# Designing a minibinder against a Desulfonatronovibrio CULT domain-containing protein

The target was a CULT domain-containing protein from Desulfonatronovibrio.

Target sequence: MFKTDPSSGSAAESATKNKNQEFTPEDYLICKACSTIITSESLAASINDSHRHVFVNPHGLVFEVRCFSKAMNISGLGPVTSEFSWFPGYSWQAVICAVCDTHLGWSYQSADNEVFFGFISDRLIARSKN

Starting binder sequence: NEIKIVENQIKYYRKELLNLIDKVGPKGPGAKPEDIEYYFKTIEELEKIIYKLKKKLKILKSQ

In silico complex, binder last:
């Protein structure tokens, strides 16, 4: 069975113009502290069947974490570890804004090289429409 | 050698920042509720210090 994949059939069904959401500048999410572009709404990802996750750390603090497939202008801080991961199967590393060093959340990496970013919701804001 | 001094200051404050992030993050088992406001305030202050140093470094490297 060759990979005469069903592309011929899907070619007819993919008469719709776009395969994915359109990416527009209005959907950028920026660092709350310095306005650096970090990610966008069009890069939102669903991990474990949800885009948003609420986690409680051992001290009772509640973090709302939004998941994204890609990010820009970020840096890792500290080691990568699998200990206490909020997303089973993923190791994690703290992530800061590459411009101002504000802690934004964490990167997550699976053994299969899947990567996503969990950003703390109140550390990113929508870019002003103008 | 002022560039090296500022780079070392950033490295020092990043180490302190990571320590506090770890205390409030997924594996931070030790902070009491009364200490949490202190940790977040200190994190914010460290972030401001590092950002000022990064701006200074950018100016020094542009000379």
């Amino acid at each position: 069975m060759f990979k005469t994949d069903p592309s011929s059939g899907s070619a007819a069904e993919s008469a719709t113009k776009n395969k994915n959401q359109e990416f527009t500048p209005e959907d950028y999410l920026i660092c709350k502290a310095c306005s650096t572009i970090i990610t966008s709404e069009s890069l939102a990802a669903s991990i474990n069947d949800s885009h948003r996750h609420v986690f409680v750390n051992p001290h009772g603090l509640v973090f709302e974490v939004r998941c994204f497939s890609k990010a820009m202008n970020i840096s890792g801080l500290g080691p990568v570890t699998s200990e206490f991961s909020w997303f089973p199967g993923y190791s994690w590393q703290a992530v800061i804004c590459a411009v101002c060093d504000t802690h934004l959340g964490w990167s997550y990496q699976s053994a299969d090289n899947e990567v996503f970013f969990g950003f703390i919701s109140d550390r990113l804001i929508a870019r002003s429409k103008n | 050698n002022e560039i090296k001094i500022v780079e070392n200051q950033i490295k020092y404050y990043r180490k302190e920042l990571l320590n506090l992030i770890d205390k409030v993050g997924p594996k931070g088992p030790g902070a009491k509720p009364e200490d949490i406001e202190y940790y977040f305030k200190t994190i914010e202050e460290l972030e401001k210090i590092i950002y000022k140093l990064k701006k200074k470094l950018k100016i020094l490297k542009s000379q």

All structures and binding changes described here were computed predictions, not laboratory measurements.

## Candidate 1: I49K

With I49K applied, predicted binding was about the same as for the reference, meaning the best design so far, here the starting binder. Position 49, in the binder's second helix, made no stable contact with the target as isoleucine or as lysine. Trading a hydrophobic side chain for a charged one apparently mattered little here, and I49 was retained.

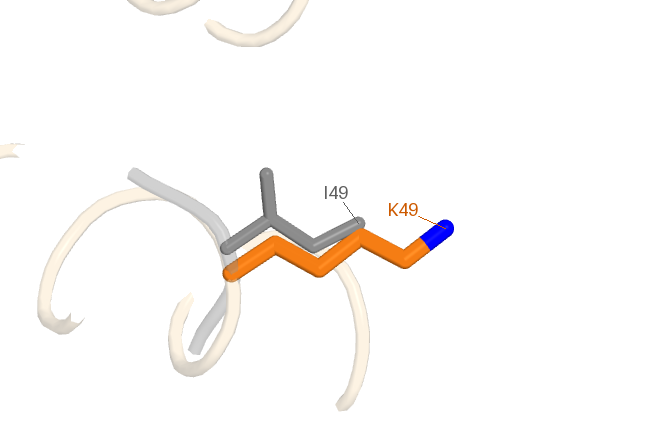
I49K, with no target residue near enough to draw; these close-ups show the old side chain in gray, the new one in orange and any target residues in blue. In every panel, a dashed line is a polar contact in that particular model; only those that persist from model to model count as bonds in the text.

## Candidate 2: E47L

With E47L, modelled binding came out weaker than for the reference. In the second helix, E47 had packed against the target's T102 and hydrogen-bonded to the backbone of H103. Leucine lay against D101 and T102, but its hydrocarbon side chain could not form that bond.

Elsewhere, the binder's Y51 lost its packing on the target's C34, V99 and C100, while binder V24 gained contact with target L61 and binder G25 a backbone hydrogen bond to target N57. These gains apparently did not offset the losses, and E47 stayed.

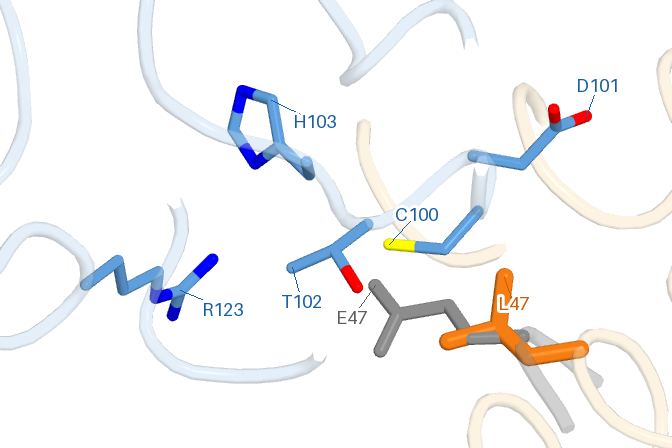
E47L beside target residues C100, D101, T102, H103 and R123.

## Candidate 3: K23S

K23S was tried next, and predicted binding dropped. Neither the lysine, late in the first helix, nor the serine held a lasting contact with the target, so the contacts did not explain the result. Serine generally favors helices less than lysine does, which may have mattered. The reference was unchanged.

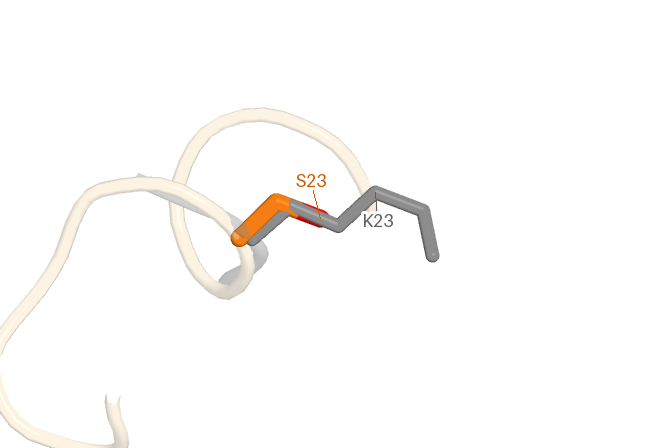
K23S, with no target residue close enough to be drawn.

## Candidate 4: G28A

With G28A applied, binding was predicted to be enhanced. G28, in the loop between the binder's helices, had only grazed the target's P58 and H59, whereas alanine packed against P58. Its methyl group probably gave the proline ring a small nonpolar partner, and replacing a flexible glycine may also have steadied the loop. This candidate became the reference, so G28A was carried forward.

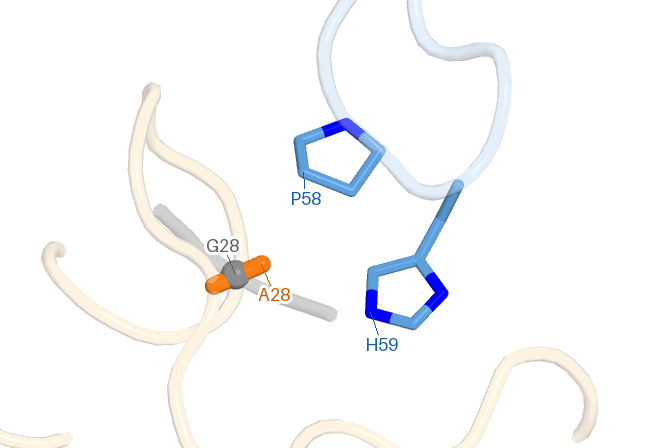
G28A next to target residues P58 and H59.

## Candidate 5: L17V

With L17V, computed binding came out far weaker than for the reference. L17, in the first helix, had packed against the target's L77, and with valine the binder could not be placed on the target with confidence. Valine is also hydrophobic, but it is shorter and branches next to the backbone, so it may have fallen short of L77 or suited the helix less well. L17 was kept.

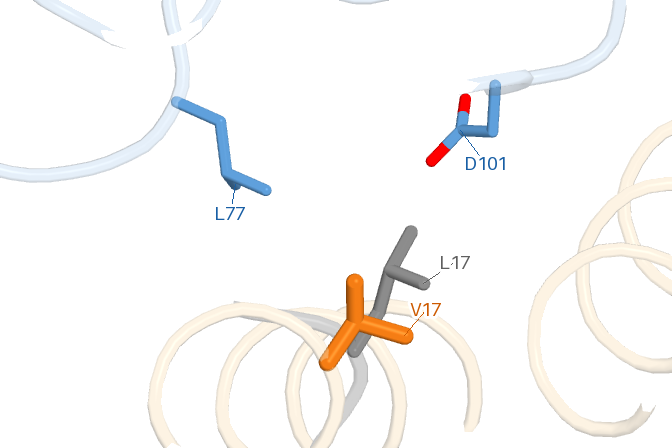
L17V with target residues L77 and D101.

## Candidate 6: R14E

When R14E was tried, predicted binding fell sharply. R14 had reached from the first helix to form a salt bridge with the target's D101. The variant had no reliable modelled position, so its contacts were unknown. Reversing the charge would be expected to turn attraction to the aspartate into repulsion, and the substitution was discarded.

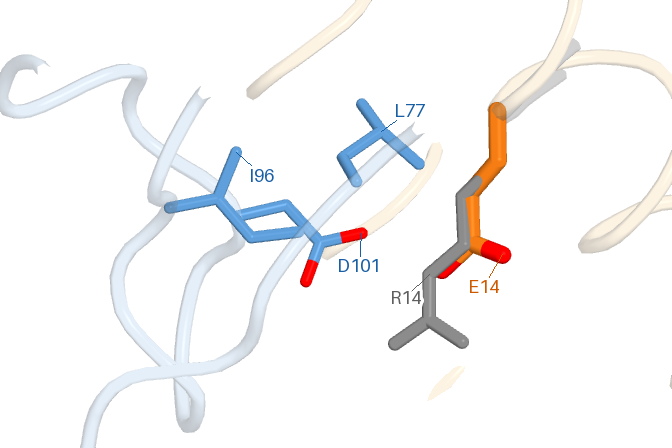
R14E with target residues L77, I96 and D101.

## Candidate 7: E47Q

With E47Q applied, predicted binding was reduced. Glutamine packed against the target's D101 and T102 but lacked the glutamate's hydrogen bond to the H103 backbone, and the binder's Y51 lost contact with target C34.

Glutamine has nearly the shape of glutamate and can form hydrogen bonds, yet it lost the same bond as leucine had. This suggested that the position needed the charged carboxylate, a stronger acceptor, and that polarity alone was not enough. E47 remained.

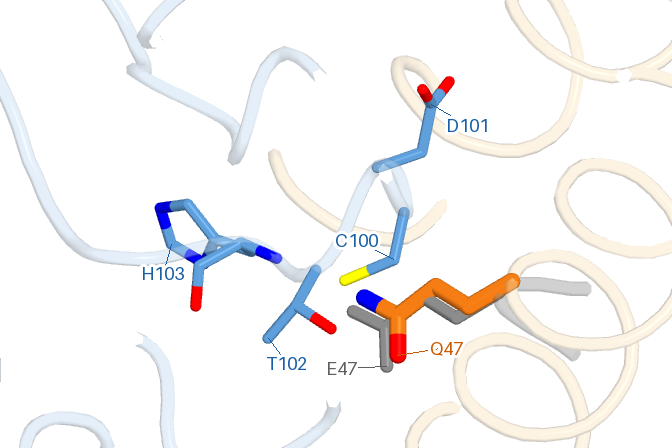
E47Q beside target residues C100, D101, T102 and H103.

## Candidate 8: K54H

With K54H, modelled binding came out much weaker than for the reference. From the second helix, K54 had hydrogen-bonded to the backbone of the target's A98 and V99 and formed a salt bridge with D101. Histidine packed against C100 and D101 and hydrogen-bonded to D101, but the backbone bonds and the salt bridge were gone.

The binder also lost the packing of L17 on target L77 and of Y51 on target V99, although its E47 gained a salt bridge with target R123. A shorter, mostly neutral side chain probably could not replace lysine's charged tip along this target loop. K54 was retained.

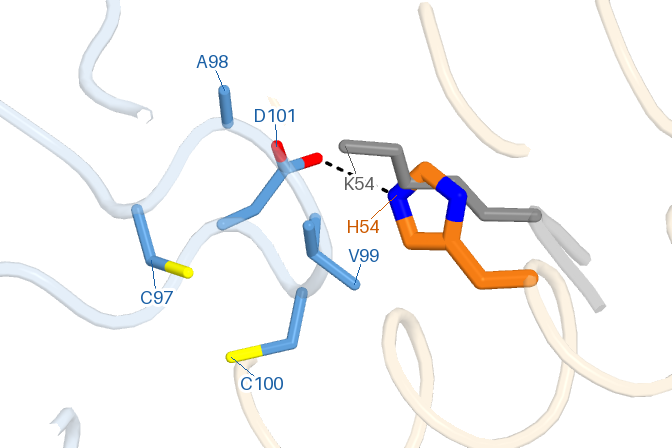
K54H against target residues C97, A98, V99, C100 and D101.

## Candidate 9: P26M

Trying P26M produced a steep drop in predicted binding. P26, in the binder's loop, had nestled against the target's W86, W92 and W106, and with methionine no dependable binding arrangement emerged. A proline ring stacks well on aromatic faces and also restrains the backbone. The long, flexible methionine may have lost both advantages, and it was not adopted.

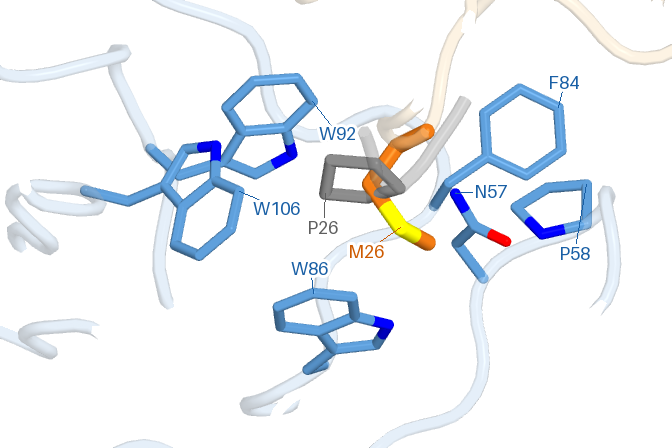
P26M among target residues N57, P58, F84, W86, W92 and W106.

## Candidate 10: P26L

With P26L applied, binding was again predicted to be greatly reduced. The proline's packing on the target's tryptophans gave way to a complex too uncertain to interpret. Like methionine, leucine offered a larger nonpolar side chain, so hydrophobicity alone seemed insufficient for this pocket. P26 stayed.

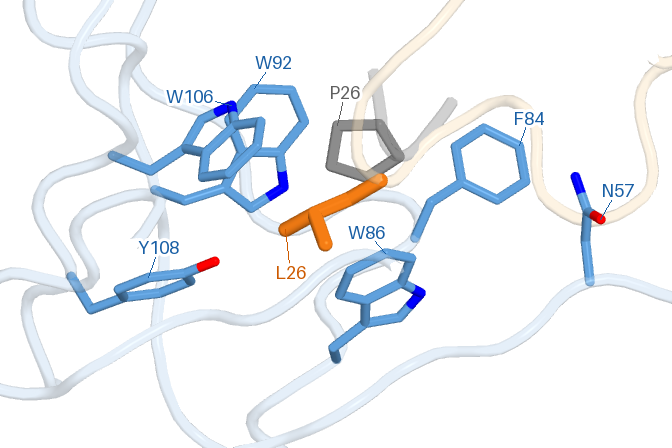
P26L among target residues N57, F84, W86, W92, W106 and Y108.

## Candidate 11: P26A

With P26A, computed binding came out far below that of the reference, and the binder's placement was again uncertain. Alanine is small, so crowding of the tryptophans could not account for all the results at this position. Together, methionine, leucine and alanine pointed to a need for proline itself, probably its ring shape, its rigid backbone or both. The reference kept it.

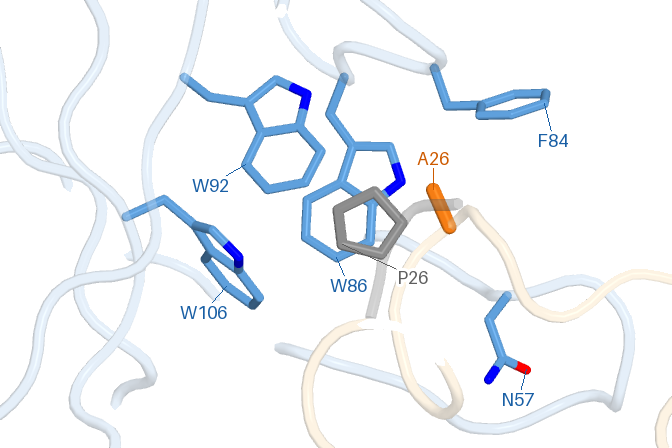
P26A among target residues N57, F84, W86, W92 and W106.

## Candidate 12: K54V

K54V was tried, and predicted binding fell heavily. No trustworthy model of the complex resulted, but a short, nonpolar valine could not have reproduced the lysine's bonds to the target's A98, V99 and D101. As with histidine, the likely cost was the loss of reach and positive charge, and K54 was kept.

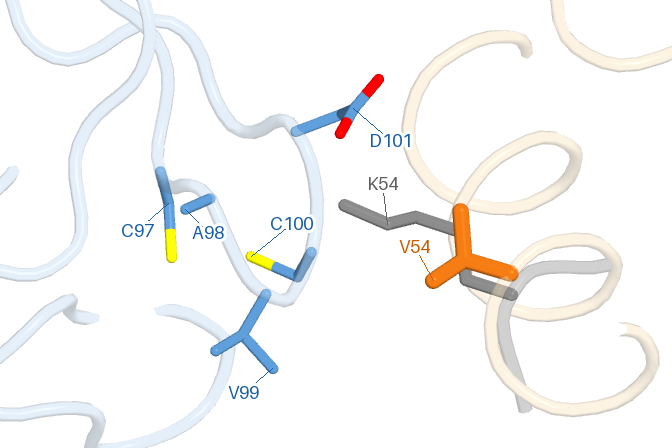
K54V with target residues C97, A98, V99, C100 and D101.

## Candidate 13: I50L

With I50L applied, modelled binding was severely reduced. I50, in the second helix, had packed against the target's D101, and the leucine variant could not be positioned reliably. The two side chains are isomers that differ only in where they branch. A precise fit beside D101 may therefore have mattered, although the old contact alone did not explain so large a change. I50 remained.

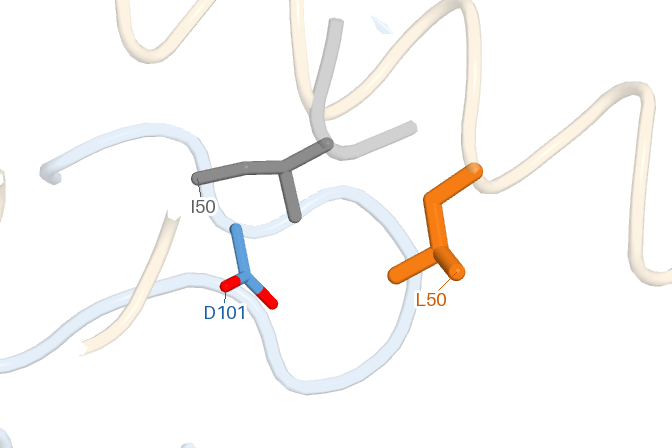
I50L laid onto the earlier design's pose, with target residue D101.

## Candidate 14: R14H

With R14H, predicted binding came out much weaker than for the reference. The arginine's salt bridge to the target's D101 had no identifiable replacement, because the modelled complex was unreliable. Histidine is shorter and usually uncharged, so this result suggested that repulsion was not the whole problem with R14E. The position seemed to need a long, positive side chain, and R14 was retained.

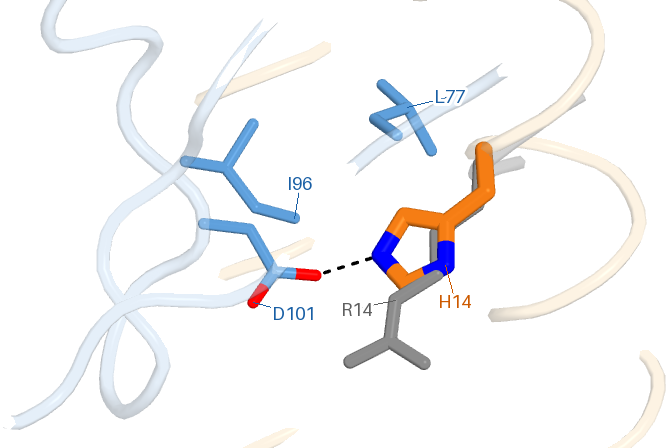
R14H with target residues L77, I96 and D101.

## Candidate 15: I49K

I49K was tried again, now on the reference containing G28A, and predicted binding rose. As before, neither side chain made a stable contact with the target, so direct contacts offered no explanation. Lysine may have suited the helix surface better, but the same substitution had been neutral in the starting binder, so the benefit might have depended on G28A or reflected variation between predictions. This candidate became the reference.

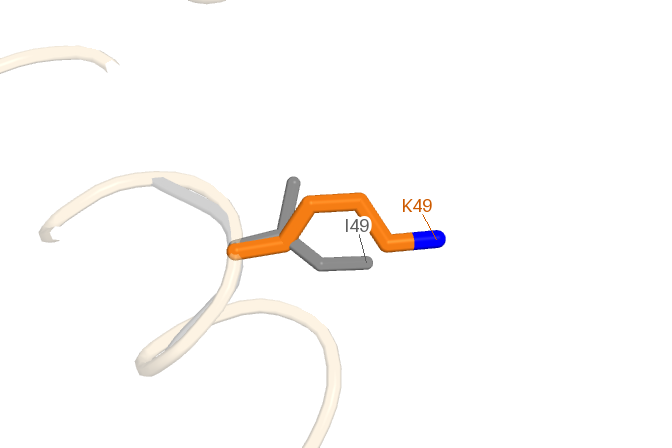
I49K in the binder carrying G28A, with no target residue near enough to draw.

## Candidate 16: V24M

With V24M applied, binding was predicted to be greatly reduced. At the end of the first helix, methionine kept both of the valine's interactions, a backbone hydrogen bond to the target's N57 and packing on L61.

The changes appeared in the adjoining binder loop. G25 lost its backbone hydrogen bond to target N57 and K27 its salt bridge with target E83, while P26 gained contact with target F84. The longer side chain may have shifted the loop, harming its neighbors' contacts while preserving its own. V24 was kept.

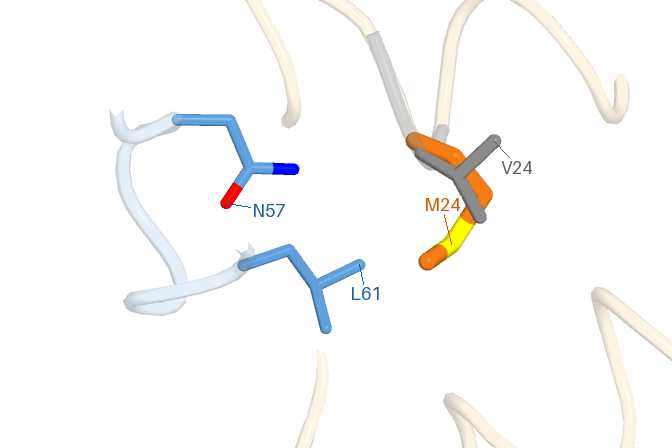
V24M beside target residues N57 and L61.

## The resulting design

The best design overall was candidate 15, carrying G28A and I49K. Its predicted binding was far better than that of the starting binder, and its interface was modelled with confidence.

Final binder sequence: NEIKIVENQIKYYRKELLNLIDKVGPKAPGAKPEDIEYYFKTIEELEKKIYKLKKKLKILKSQ

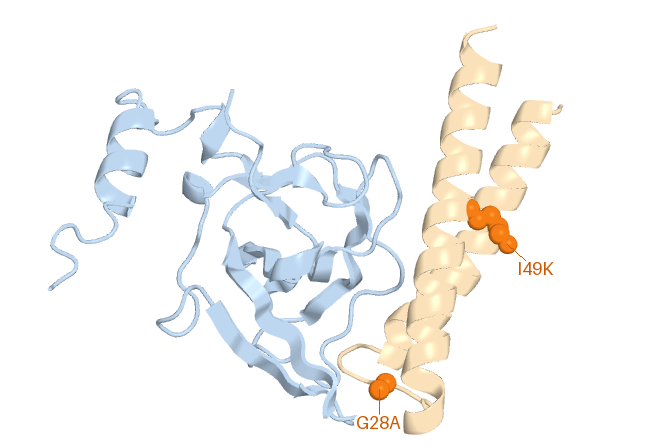
The whole final complex, with the target in pale blue, the binder in pale orange and the side chains that differ from the start as orange spheres.

## What the predictions favored

At the target's tryptophan pocket, formed by W86, W92 and W106, the predictions favored proline at binder position 26 over both larger and smaller nonpolar residues. Around it they favored a compact valine at 24 and an alanine at 28 against target P58.

Around the target's D101, they favored long, positive side chains, R14 and K54, with the lysine also bonding to the target backbone. Binder position 47 did best with glutamate facing the H103 backbone. Nonpolar packing appeared sensitive to shape, with leucine preferred at 17 against target L77 and isoleucine at 50 against D101. Away from the contacts, lysine was favored at 23 and, less certainly, at 49.

Other binder residues supported the modelled interface but were never varied, including L18 on target L77, I21 on H103, K27 on E83 and F84, I36 and F40 on L61, and Y51 on C34 and C100.

The predictions argued against replacing P26, lengthening the side chain at 24, or removing the charges at 14, 47 and 54. They also warned against assuming that a conservative substitution was harmless, since L17V, I50L and E47Q all lowered predicted binding.